Student: The target is a thioesterase from Micrococcales: MGEYPGPSASITRRVEWVDTDAAGHHHNSAVVRWVEAAEAQLIRERGISGYFPSSPRVQHVLNFRDKLWFEQEITATVWVERVGSSSLTLRFEIAGHPCDHSDGGPAADGTVTTVHVPAGATRSAPWPEAMRQALGGST

The starting design is an antibody Fv: VH: EVQLQQSGAELVRPGASVKLSCTASGFTSTDYYIHWVKQRPEQGLEWIGRISPYNGRARYAPKFQDKATITADTSSNTAYLQLSSLTSEDTAVYYCTRSPFPRPRRLDYWGQGTTLTVSS VL: DIQMTQTTSSLSASLGDRVTISCRASQDINNYLNWYQQKPDGTVKLLIYYSRVLQSGVPSRFSGSGSGTDYSLTISNLEQEDIATYFCQQSNSNTYTFGGGTKLEIK

Co-folded model of the target and the binder:
């Protein structure tokens, strides 16, 4: 569905035992891993080469909305919120499916911010035009 | 064609209970949450709660926790709103509406509304 | 609870005008803001979700903008059928709240 303001991708995962704490709730690190998997799906779908080695993360904002439970299915979605000159802001949302413990719905959301650092560079630089267009940016 | 057909107007006495219905058609009911929204002229729109399409679990706004009960009958594609211990404050139009599953971040189709009048 | 404020309760404008309706949240709602139109007959429909995404079937003269706590709905080239009350609503939390509404009348 084209329901987001920019290019988007979704994945489905199941909350595994390693994703939970002693109370049966998820760890922050599980959200990060699901978001990175959804980002990888987005990059594959957009056909972007060279993104990951040249796109270091500079910020991750995470908001918790609800608990997730062991073996609960989740949908992780990312979309491009903003393409800057040398930066990219992705927004994400983790939604839990209904399970024995919950009616489901948004469990976590936030942003990840990435900058473009070409191979061999020590500072950020503008996105190559082809990459910017594939990320949904305008010229 | 998507439809959310709500039951007819109700006139009830204070202290009674009422059960309003919302029958869905034209879409797969397990792909959507069903929500209830109250509208009074001076209070605007108030979200009451929603019900999960798979397990019948409901979630409520704190204000309605002790007033409202949302249930569903999947065999008839019908959701219900029961309101208890009615007072004049419960006089309103009640809407049912749906949101996408599992991300209920928008109310994308609305029923026609049911007028409830609580009068002695 | 997140409070949503529409300080303008009523607006008058002429056909063809550009109208802007404002909505403010009591805290950052991360662009999880929707706009609804309620016609005088009580019919409600979704116009805009996620602050700026146009719902399918809604005319392109409707647009949304804003971020953080401040959001706006803009209607360009106002038409007679746009006589309605407009509500904002946040879906940032799992407890939804609405603004008080802005009634639009045409001179």
């Amino acid at each position: 569905m084209g329901e987001y303001p920019g290019p988007s991708a979704s994945i489905t995962r199941r909350v595994e035992w390693v994703d939970t704490d002693a109370a049966g709730h998820h760890h922050n690190s599980a959200v990060v891993r699901w978001v990175e998997a959804a980002e990888a799906q987005l990059i594959r779908e957009r056909g972007i080469s060279g993104y990951f080695p040249s796109s270091p993360r500079v910020q991750h904002v995470l908001n918790f909305r609800d608990k997730l439970w062991f073996e609960q299915e989740i949908t992780a979605t990312v979309w491009v919120e903003r393409v800057g000159s040398s930066s990219l802001t992705l927004r994400f949302e983790i939604a839990g499916h209904p399970c024995d413990h919950s009616d489901g719905g948004p469990a976590a959301d936030g942003t990840v911010t990435t900058v473009h650092v070409p191979a061999g560079a020590t500072r950020s630089a503008p996105w190559p035009e082809a990459m910017r267009q594939a990320l949904g940016g305008s010229t | 064609e998507v439809q959310l057909q709500q039951s007819g107007a109700e006139l009830v006495r204070p202290g009674a209970s009422v059960k309003l219905s919302c029958t869905a058609s034209g879409f797969t009911s397990t792909d959507y949450y069903i929500h209830w929204v109250k509208q009074r002229p001076e209070q605007g729109l108030e979200w009451i709660g929603r019900i999960s399409p798979y397990n019948g679990r409901a979630r409520y706004a704190p204000k309605f926790q002790d007033k409202a009960t949302i249930t569903a009958d999947t065999s008839s594609n019908t959701a219900y709103l029961q309101l208890s211990s009615l007072t004049s404050e419960d006089t309103a139009v009640y809407y049912c509406t749906r949101s996408p599953f599992p991300r209920p971040r928008r109310l994308d189709y609305w029923g026609q509304g049911t007028t409830l009048t609580v009068s002695s | 609870d997140i409070q949503m404020t529409q300080t303008t309760s009523s607006l008058s404008a002429s056909l063809g005008d550009r109208v802007t309706i404002s909505c403010r949240a009591s805290q950052d709602i991360n662009n999880y803001l929707n706009w609804y139109q309620q016609k005088p007959d009580g019919t409600v429909k979704l116009l805009i979700y996620y602050s700026r995404v146009l719902q399918s079937g809604v005319p392109s003269r409707f647009s949304g903008s804003g971020s953080g706590t401040d959001y706006s709905l803009t209607i360009s080239n106002l038409e007679q059928e746009d006589i309605a009350t407009y509500f904002c609503q946040q879906s940032n939390s799992n407890t939804y709240t609405f603004g008080g509404g802005t009634k639009l009348e045409i001179k």

Tutor: Every structure and binding outcome here is a prediction from a modelled interface, not a measurement.

Student: Numbering each chain sequentially, the first trial pairs heavy-chain (HC) F101→Y with light-chain (LC) R52→Q. F101 rests on target H97 and P98, while R52 touches target P5 and forms a salt bridge with E81. What happens?

Tutor: The prediction comes out about level with the starting design, which remains the reference. Y101 adds a hydrogen bond to target H97. Q52 keeps the P5 contact, but the salt bridge and two LC hydrogen bonds to E81 disappear. Gain and loss may cancel.

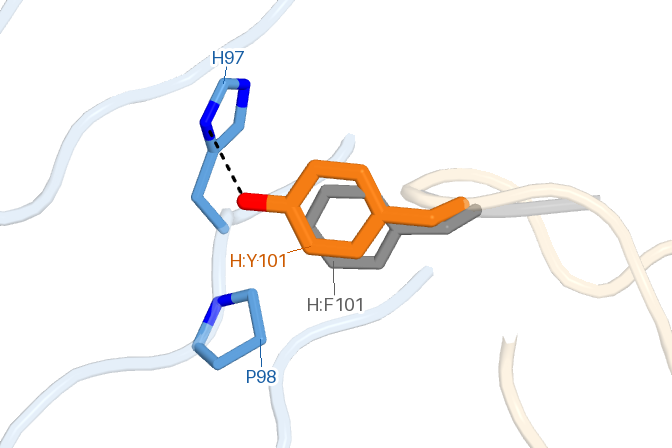
HC F101→Y beside target H97 and P98, with the old side chain gray, the new one orange and target residues blue. Dashes in these pictures mark polar contacts in a single prediction; only those that persist from model to model count as bonds in the text.

Student: Next are HC R103→S, LC R52→Y and LC V53→I. R103, in CDR-H3, pairs with target E3, hydrogen-bonds to Y4 and touches E93. V53, like R52, lies against target P5.

Tutor: Again the prediction hardly moves. S103 hydrogen-bonds to target E93, Y52 stays on P5, and I53 covers both Y4 and P5. Neither arginine's salt bridge seems essential.

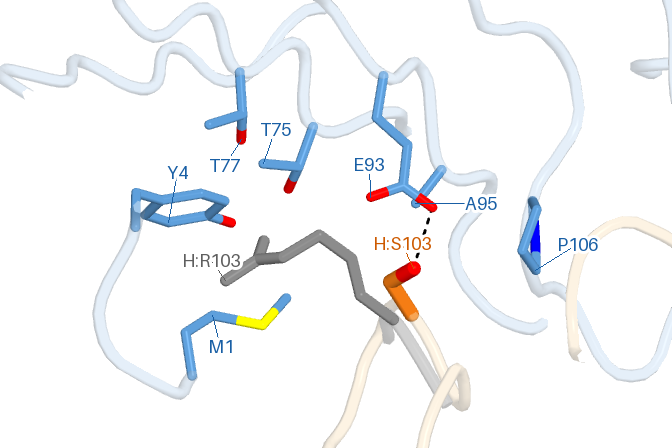
HC R103→S among target Y4, T75, E93 and A95.

Student: What about HC P102→F, LC Y32→K and LC Y50→E? P102 sits on target A95 and H97. Y32 grazes the strands around target E93, and Y50 contacts P5, W79, E81 and R91, hydrogen-bonding to the last two.

Tutor: This comes out far behind in the prediction. F102 and K32 hardly reach the target, and E50 retains only P5. Trading two aromatic rings for charges probably costs packing, and losing proline may reshape CDR-H3, but the effects can't be separated.

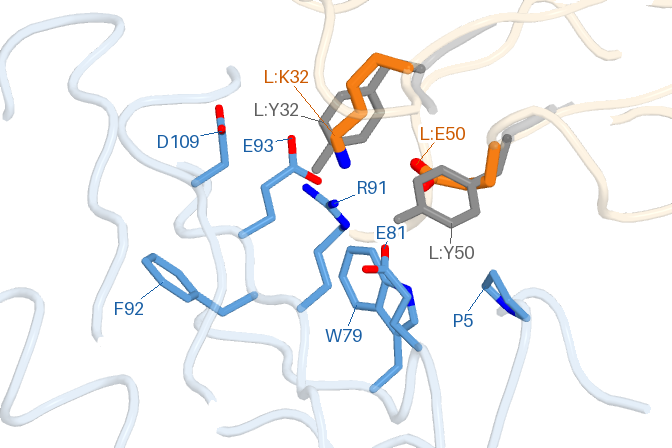
LC Y50→E and Y32→K near target P5, W79, E81, R91 and E93.

Student: Then HC D31→E and HC R103→Q. D31, in CDR-H1, has no lasting target contact, and R103 still engages target E3, Y4 and E93.

Tutor: The pair comes out ahead in the prediction and becomes the reference. Q103 lies against target E93 and A95 and hydrogen-bonds to the I94 backbone, while E31 makes no steady contact. A neutral amide may suit that strand, though neither substitution is tested alone.

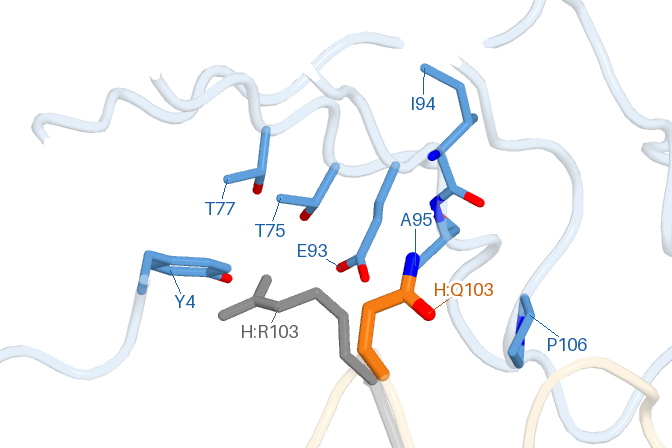
HC R103→Q beside target E93, I94 and A95.

Student: From there, HC P104→F and LC N92→Y? P104 lies on target G105 and P106. N92, in CDR-L3, hydrogen-bonds to target R65 through both backbone and side chain.

Tutor: The prediction puts this behind the reference. F104 keeps the proline's contacts, but Y92 only leans on target R65, with both hydrogen bonds gone. That loss is a plausible cause, as is a looser CDR-H3.

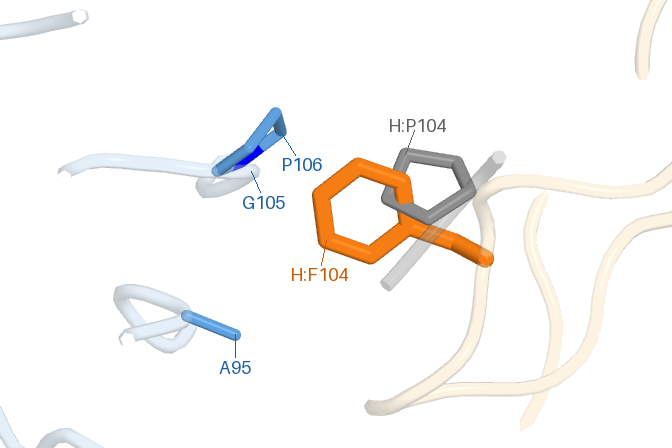
HC P104→F near target A95, G105 and P106.

Student: Now HC R59→Y, LC Y32→F and LC Y49→N. R59 forms salt bridges with target D66 and D103. In this reference, Y32 hydrogen-bonds to target E93 and touches D109, while framework Y49 lies against E3 and bonds to its backbone.

Tutor: They finish roughly even with the reference in the prediction. Y59 loses both salt bridges, F32 rests on target W79 and D109, and N49 preserves the backbone bond. HC R105 regains a salt bridge to target E93, which may compensate.

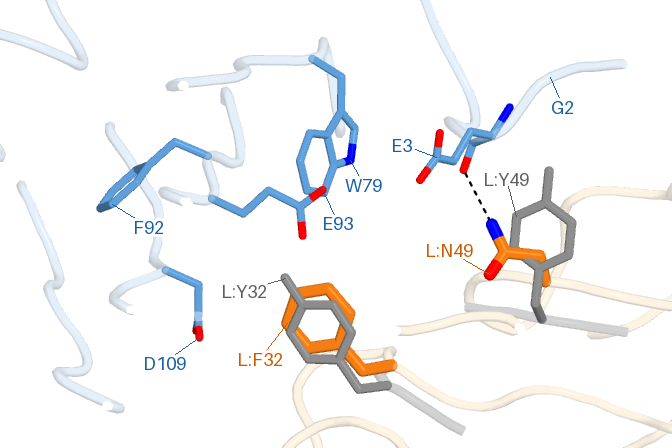
LC Y32→F and Y49→N near target E3, W79, E93 and D109.

Student: And HC S52→K with LC L54→F and LC S56→D? S52 touches target P98, L54 touches M1, and S56 only brushes M1.

Tutor: There is no real change in the prediction. K52 contacts target P98 and D103 without a salt bridge, while F54 and D56 have no stable partner. The contact with the target's first residue probably matters little.

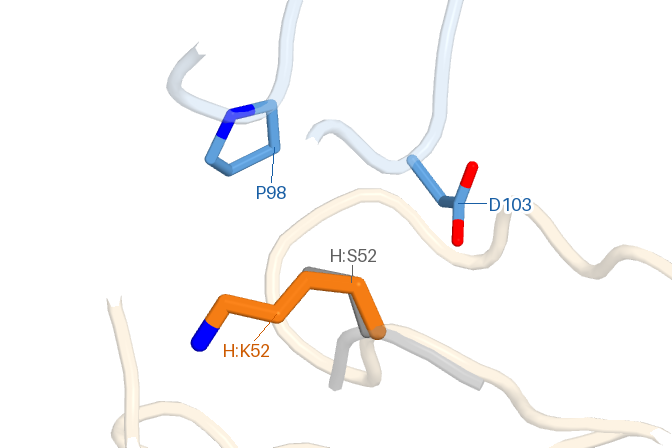
HC S52→K beside target P98 and D103.

Student: The next trial combines LC Y32→E, V53→L and N92→F. The old residues contact target E93 and D109, P5, and R65, respectively.

Tutor: It falls far behind in the prediction. E32 gains a salt bridge with target R65 but sits near the like charge of E93. F92 keeps the backbone bond to R65 and loses the side-chain one, while L53 covers Y4 and P5. Repulsion and the missing ring at LC 32 could outweigh the new bridge, and bulk at LC 92 may hurt too.

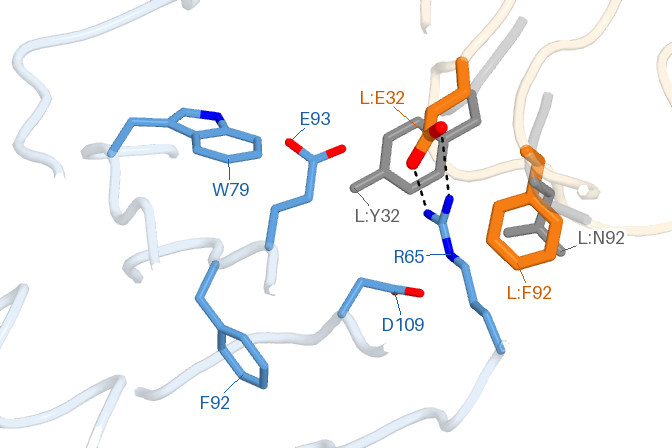
LC Y32→E and N92→F near target R65, E93 and D109.

Student: What of HC R105→P, HC R106→K and LC V53→T? R105 pairs with target D109 and touches P106, though it is close to positive R65. R106 pairs with target E3, and V53 touches P5.

Tutor: In the prediction, this design trails by a wide margin. All three new side chains barely meet the target, and both salt bridges vanish. The acidic surface probably favors arginine's reach and charge, and proline may also distort the loop.

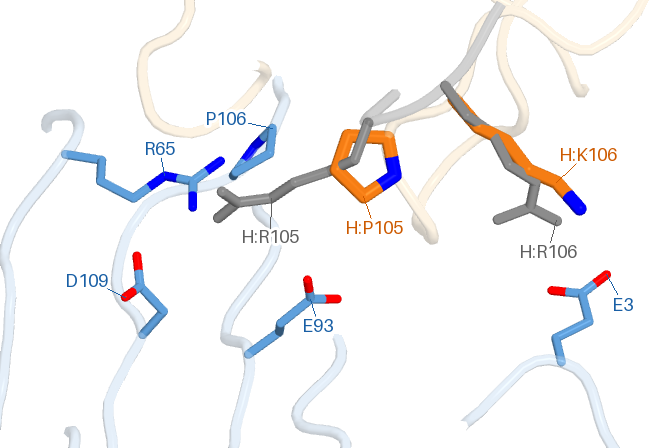
HC R105→P and R106→K near target E3, E93, P106 and D109.

Student: Next, HC R50→N and LC L54→D. R50, in CDR-H2, forms a salt bridge with target D103 and a hydrogen bond to the G104 backbone. L54 touches target M1.

Tutor: These also come out far behind in the prediction. Neither new residue holds a contact, and HC R57 slips off target H101 and S102. Since losing the M1 contact is tolerated earlier, I suspect R50 anchors this target loop, though the added LC charge could contribute.

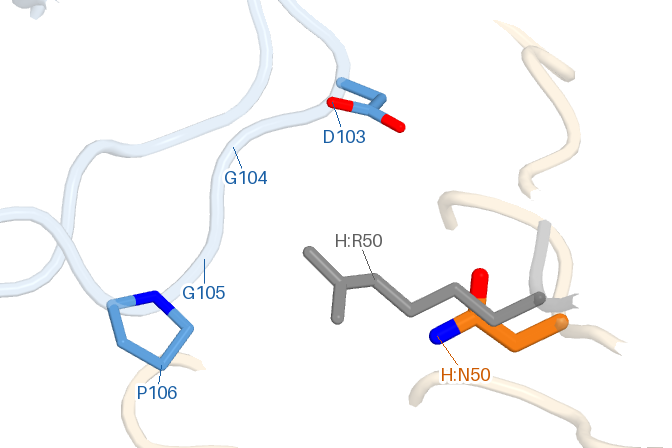
HC R50→N near target D103, G104, G105 and P106.

Student: How about HC R59→K with LC Y32→F? R59 bridges target D66 and D103, and Y32 contacts target E93 and D109.

Tutor: The prediction is essentially unchanged. K59 keeps both salt bridges, and F32 stays on target D109 without the hydrogen bond to E93. At LC 32, the ring seems to matter more than the hydroxyl.

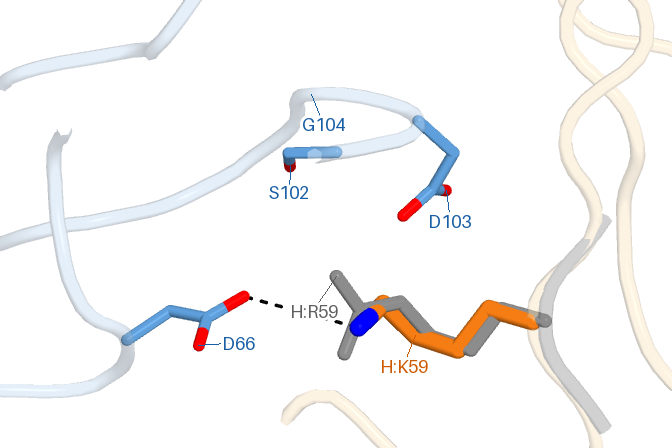
HC R59→K beside target D66 and D103.

Student: Then HC R57→Y, HC F101→V and LC L54→Y. R57 bonds to the backbone of target D100 and lies along H101, S102 and D103. F101 here touches target P98, and L54 touches M1.

Tutor: This one draws level in the prediction. Y57 reproduces the arginine's contacts, V101 still reaches target P98, and Y54 has no steady partner. HC 57 apparently needs reach and hydrogen bonding more than charge.

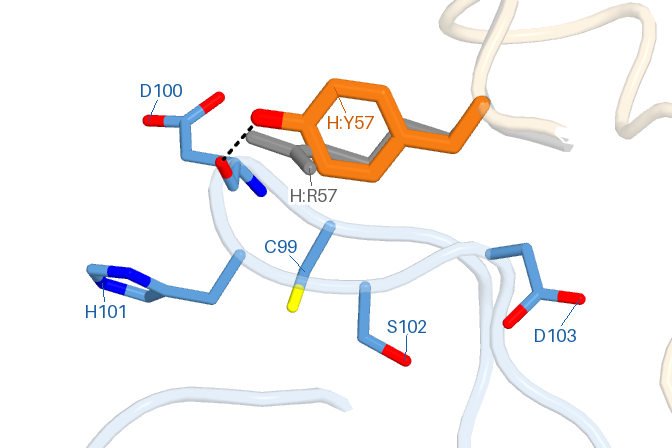
HC R57→Y along the target loop from C99 to D103.

Student: Now LC Y50→I, N92→S and N94→E. Y50 spans target P5, W79, E81 and R91, N92 bonds twice to R65, and N94 bonds to the P106 backbone.

Tutor: Together they come out ahead in the prediction, giving a new reference. I50 gives up the tyrosine's hydrogen bonds but nestles against target Y4, P5 and W79. S92 keeps both bonds to target R65, LC N30 adds another, and E94 has no lasting contact. Isoleucine plausibly suits that hydrophobic patch where glutamate does not, and a smaller residue at LC 92 may leave R65 room. The credit belongs to the set.

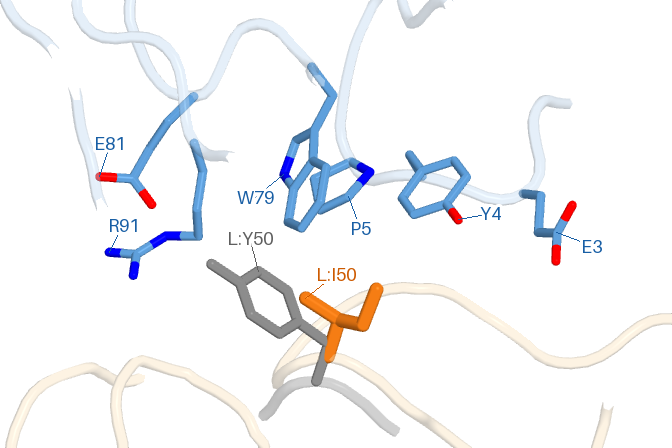
LC Y50→I near target Y4, P5, W79, E81 and R91.

Student: On that reference, HC F101→I and HC R105→D? F101 rests on target H97 and P98. R105 now pairs with both target E93 and D109, and touches P106.

Tutor: The prediction leaves this far behind. I101 keeps both contacts, but D105 has none, and HC Q103 loses its packing on target E93 and A95. Reversing a charge that faces two acids is the likelier cause, especially as valine is tolerated at HC 101.

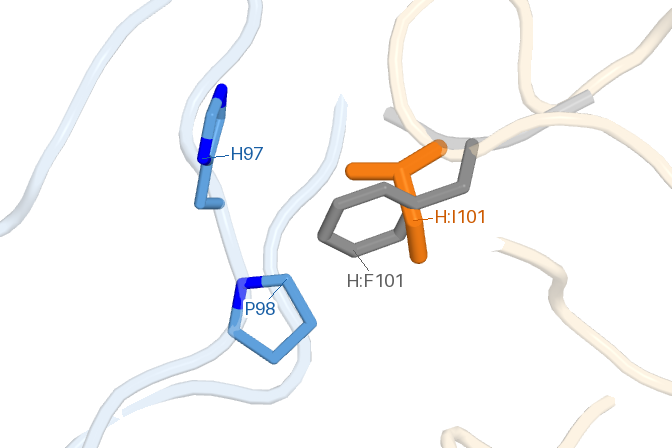
HC F101→I beside target H97 and P98.

Student: What about HC F101→S with LC Y32→R? F101 again has target H97 and P98, while Y32 bonds to target E93 and touches D109.

Tutor: It comes out a long way behind in the prediction. S101 scarcely reaches target P98, and R32 forms a salt bridge with E93 but leaves D109. Either lost ring could be responsible. Every trial with a charge at LC 32 trails badly, though always alongside other substitutions.

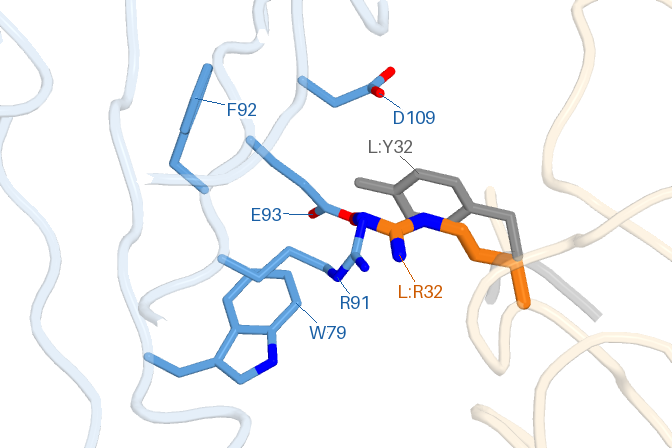
LC Y32→R near target W79, R91, E93 and D109.

Student: And HC Y54→F, LC R52→S and LC S92→A? Y54 lies on target P98, R52 now only skims P5 and E81, and S92 bonds twice to R65.

Tutor: The prediction has them about even with the reference. F54 stays on target P98, S52 grazes P5, and A92 keeps just the backbone bond to R65. So small size at LC 92 may count for more than a side-chain hydrogen bond.

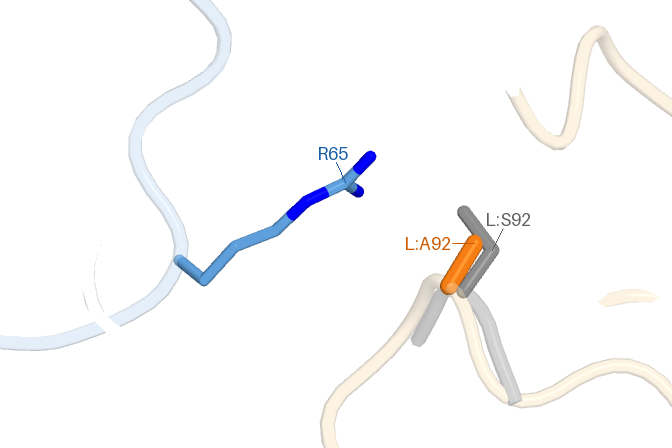
LC S92→A beside target R65.

Student: Which design is best overall?

Tutor: The one carrying HC D31→E and R103→Q with LC Y50→I, N92→S and N94→E. It comes out far ahead of the start in the prediction, with a confidently modelled interface.

Its sequence is: VH: EVQLQQSGAELVRPGASVKLSCTASGFTSTEYYIHWVKQRPEQGLEWIGRISPYNGRARYAPKFQDKATITADTSSNTAYLQLSSLTSEDTAVYYCTRSPFPQPRRLDYWGQGTTLTVSS VL: DIQMTQTTSSLSASLGDRVTISCRASQDINNYLNWYQQKPDGTVKLLIYISRVLQSGVPSRFSGSGSGTDYSLTISNLEQEDIATYFCQQSSSETYTFGGGTKLEIK

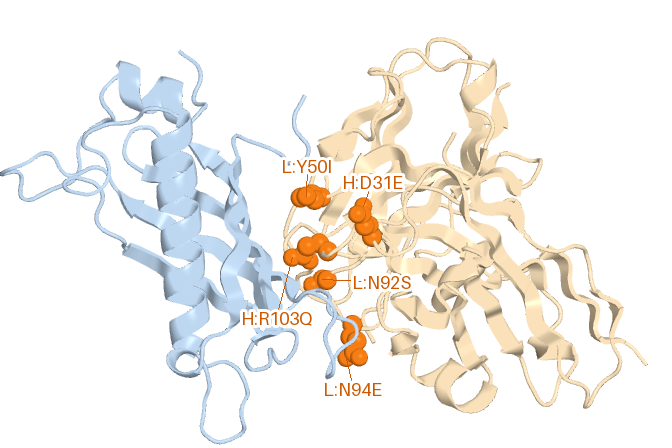
The whole final complex, with the target pale blue, the binder pale orange and side chains that differ from the start as orange spheres.

Student: So what does this target want from a binder?

Tutor: The predictions favor arginines facing its acids: HC R50 at target D103, HC R105 at E93 and D109, and probably HC R106 at E3. HC Y33, N55 and R57 hold the backbone of the target's C99 to G105 loop, although tyrosine also serves at HC 57.

They also favor nonpolar packing from HC 54 and 101 on target P98, and from LC I50 and V53 on the Y4 and P5 patch. The best design has a neutral glutamine at HC 103, the prolines at HC 102 and 104, an aromatic ring at LC 32, and a small residue at LC 92 whose backbone bonds to target R65. HC 59 and LC 52 look forgiving.

The predictions argue against removing the arginines at HC 50 and 105, any charge at LC 32, an acid at LC 50, serine at HC 101 and bulky rings at LC 92. Each of these is inferred from substitutions made in combination.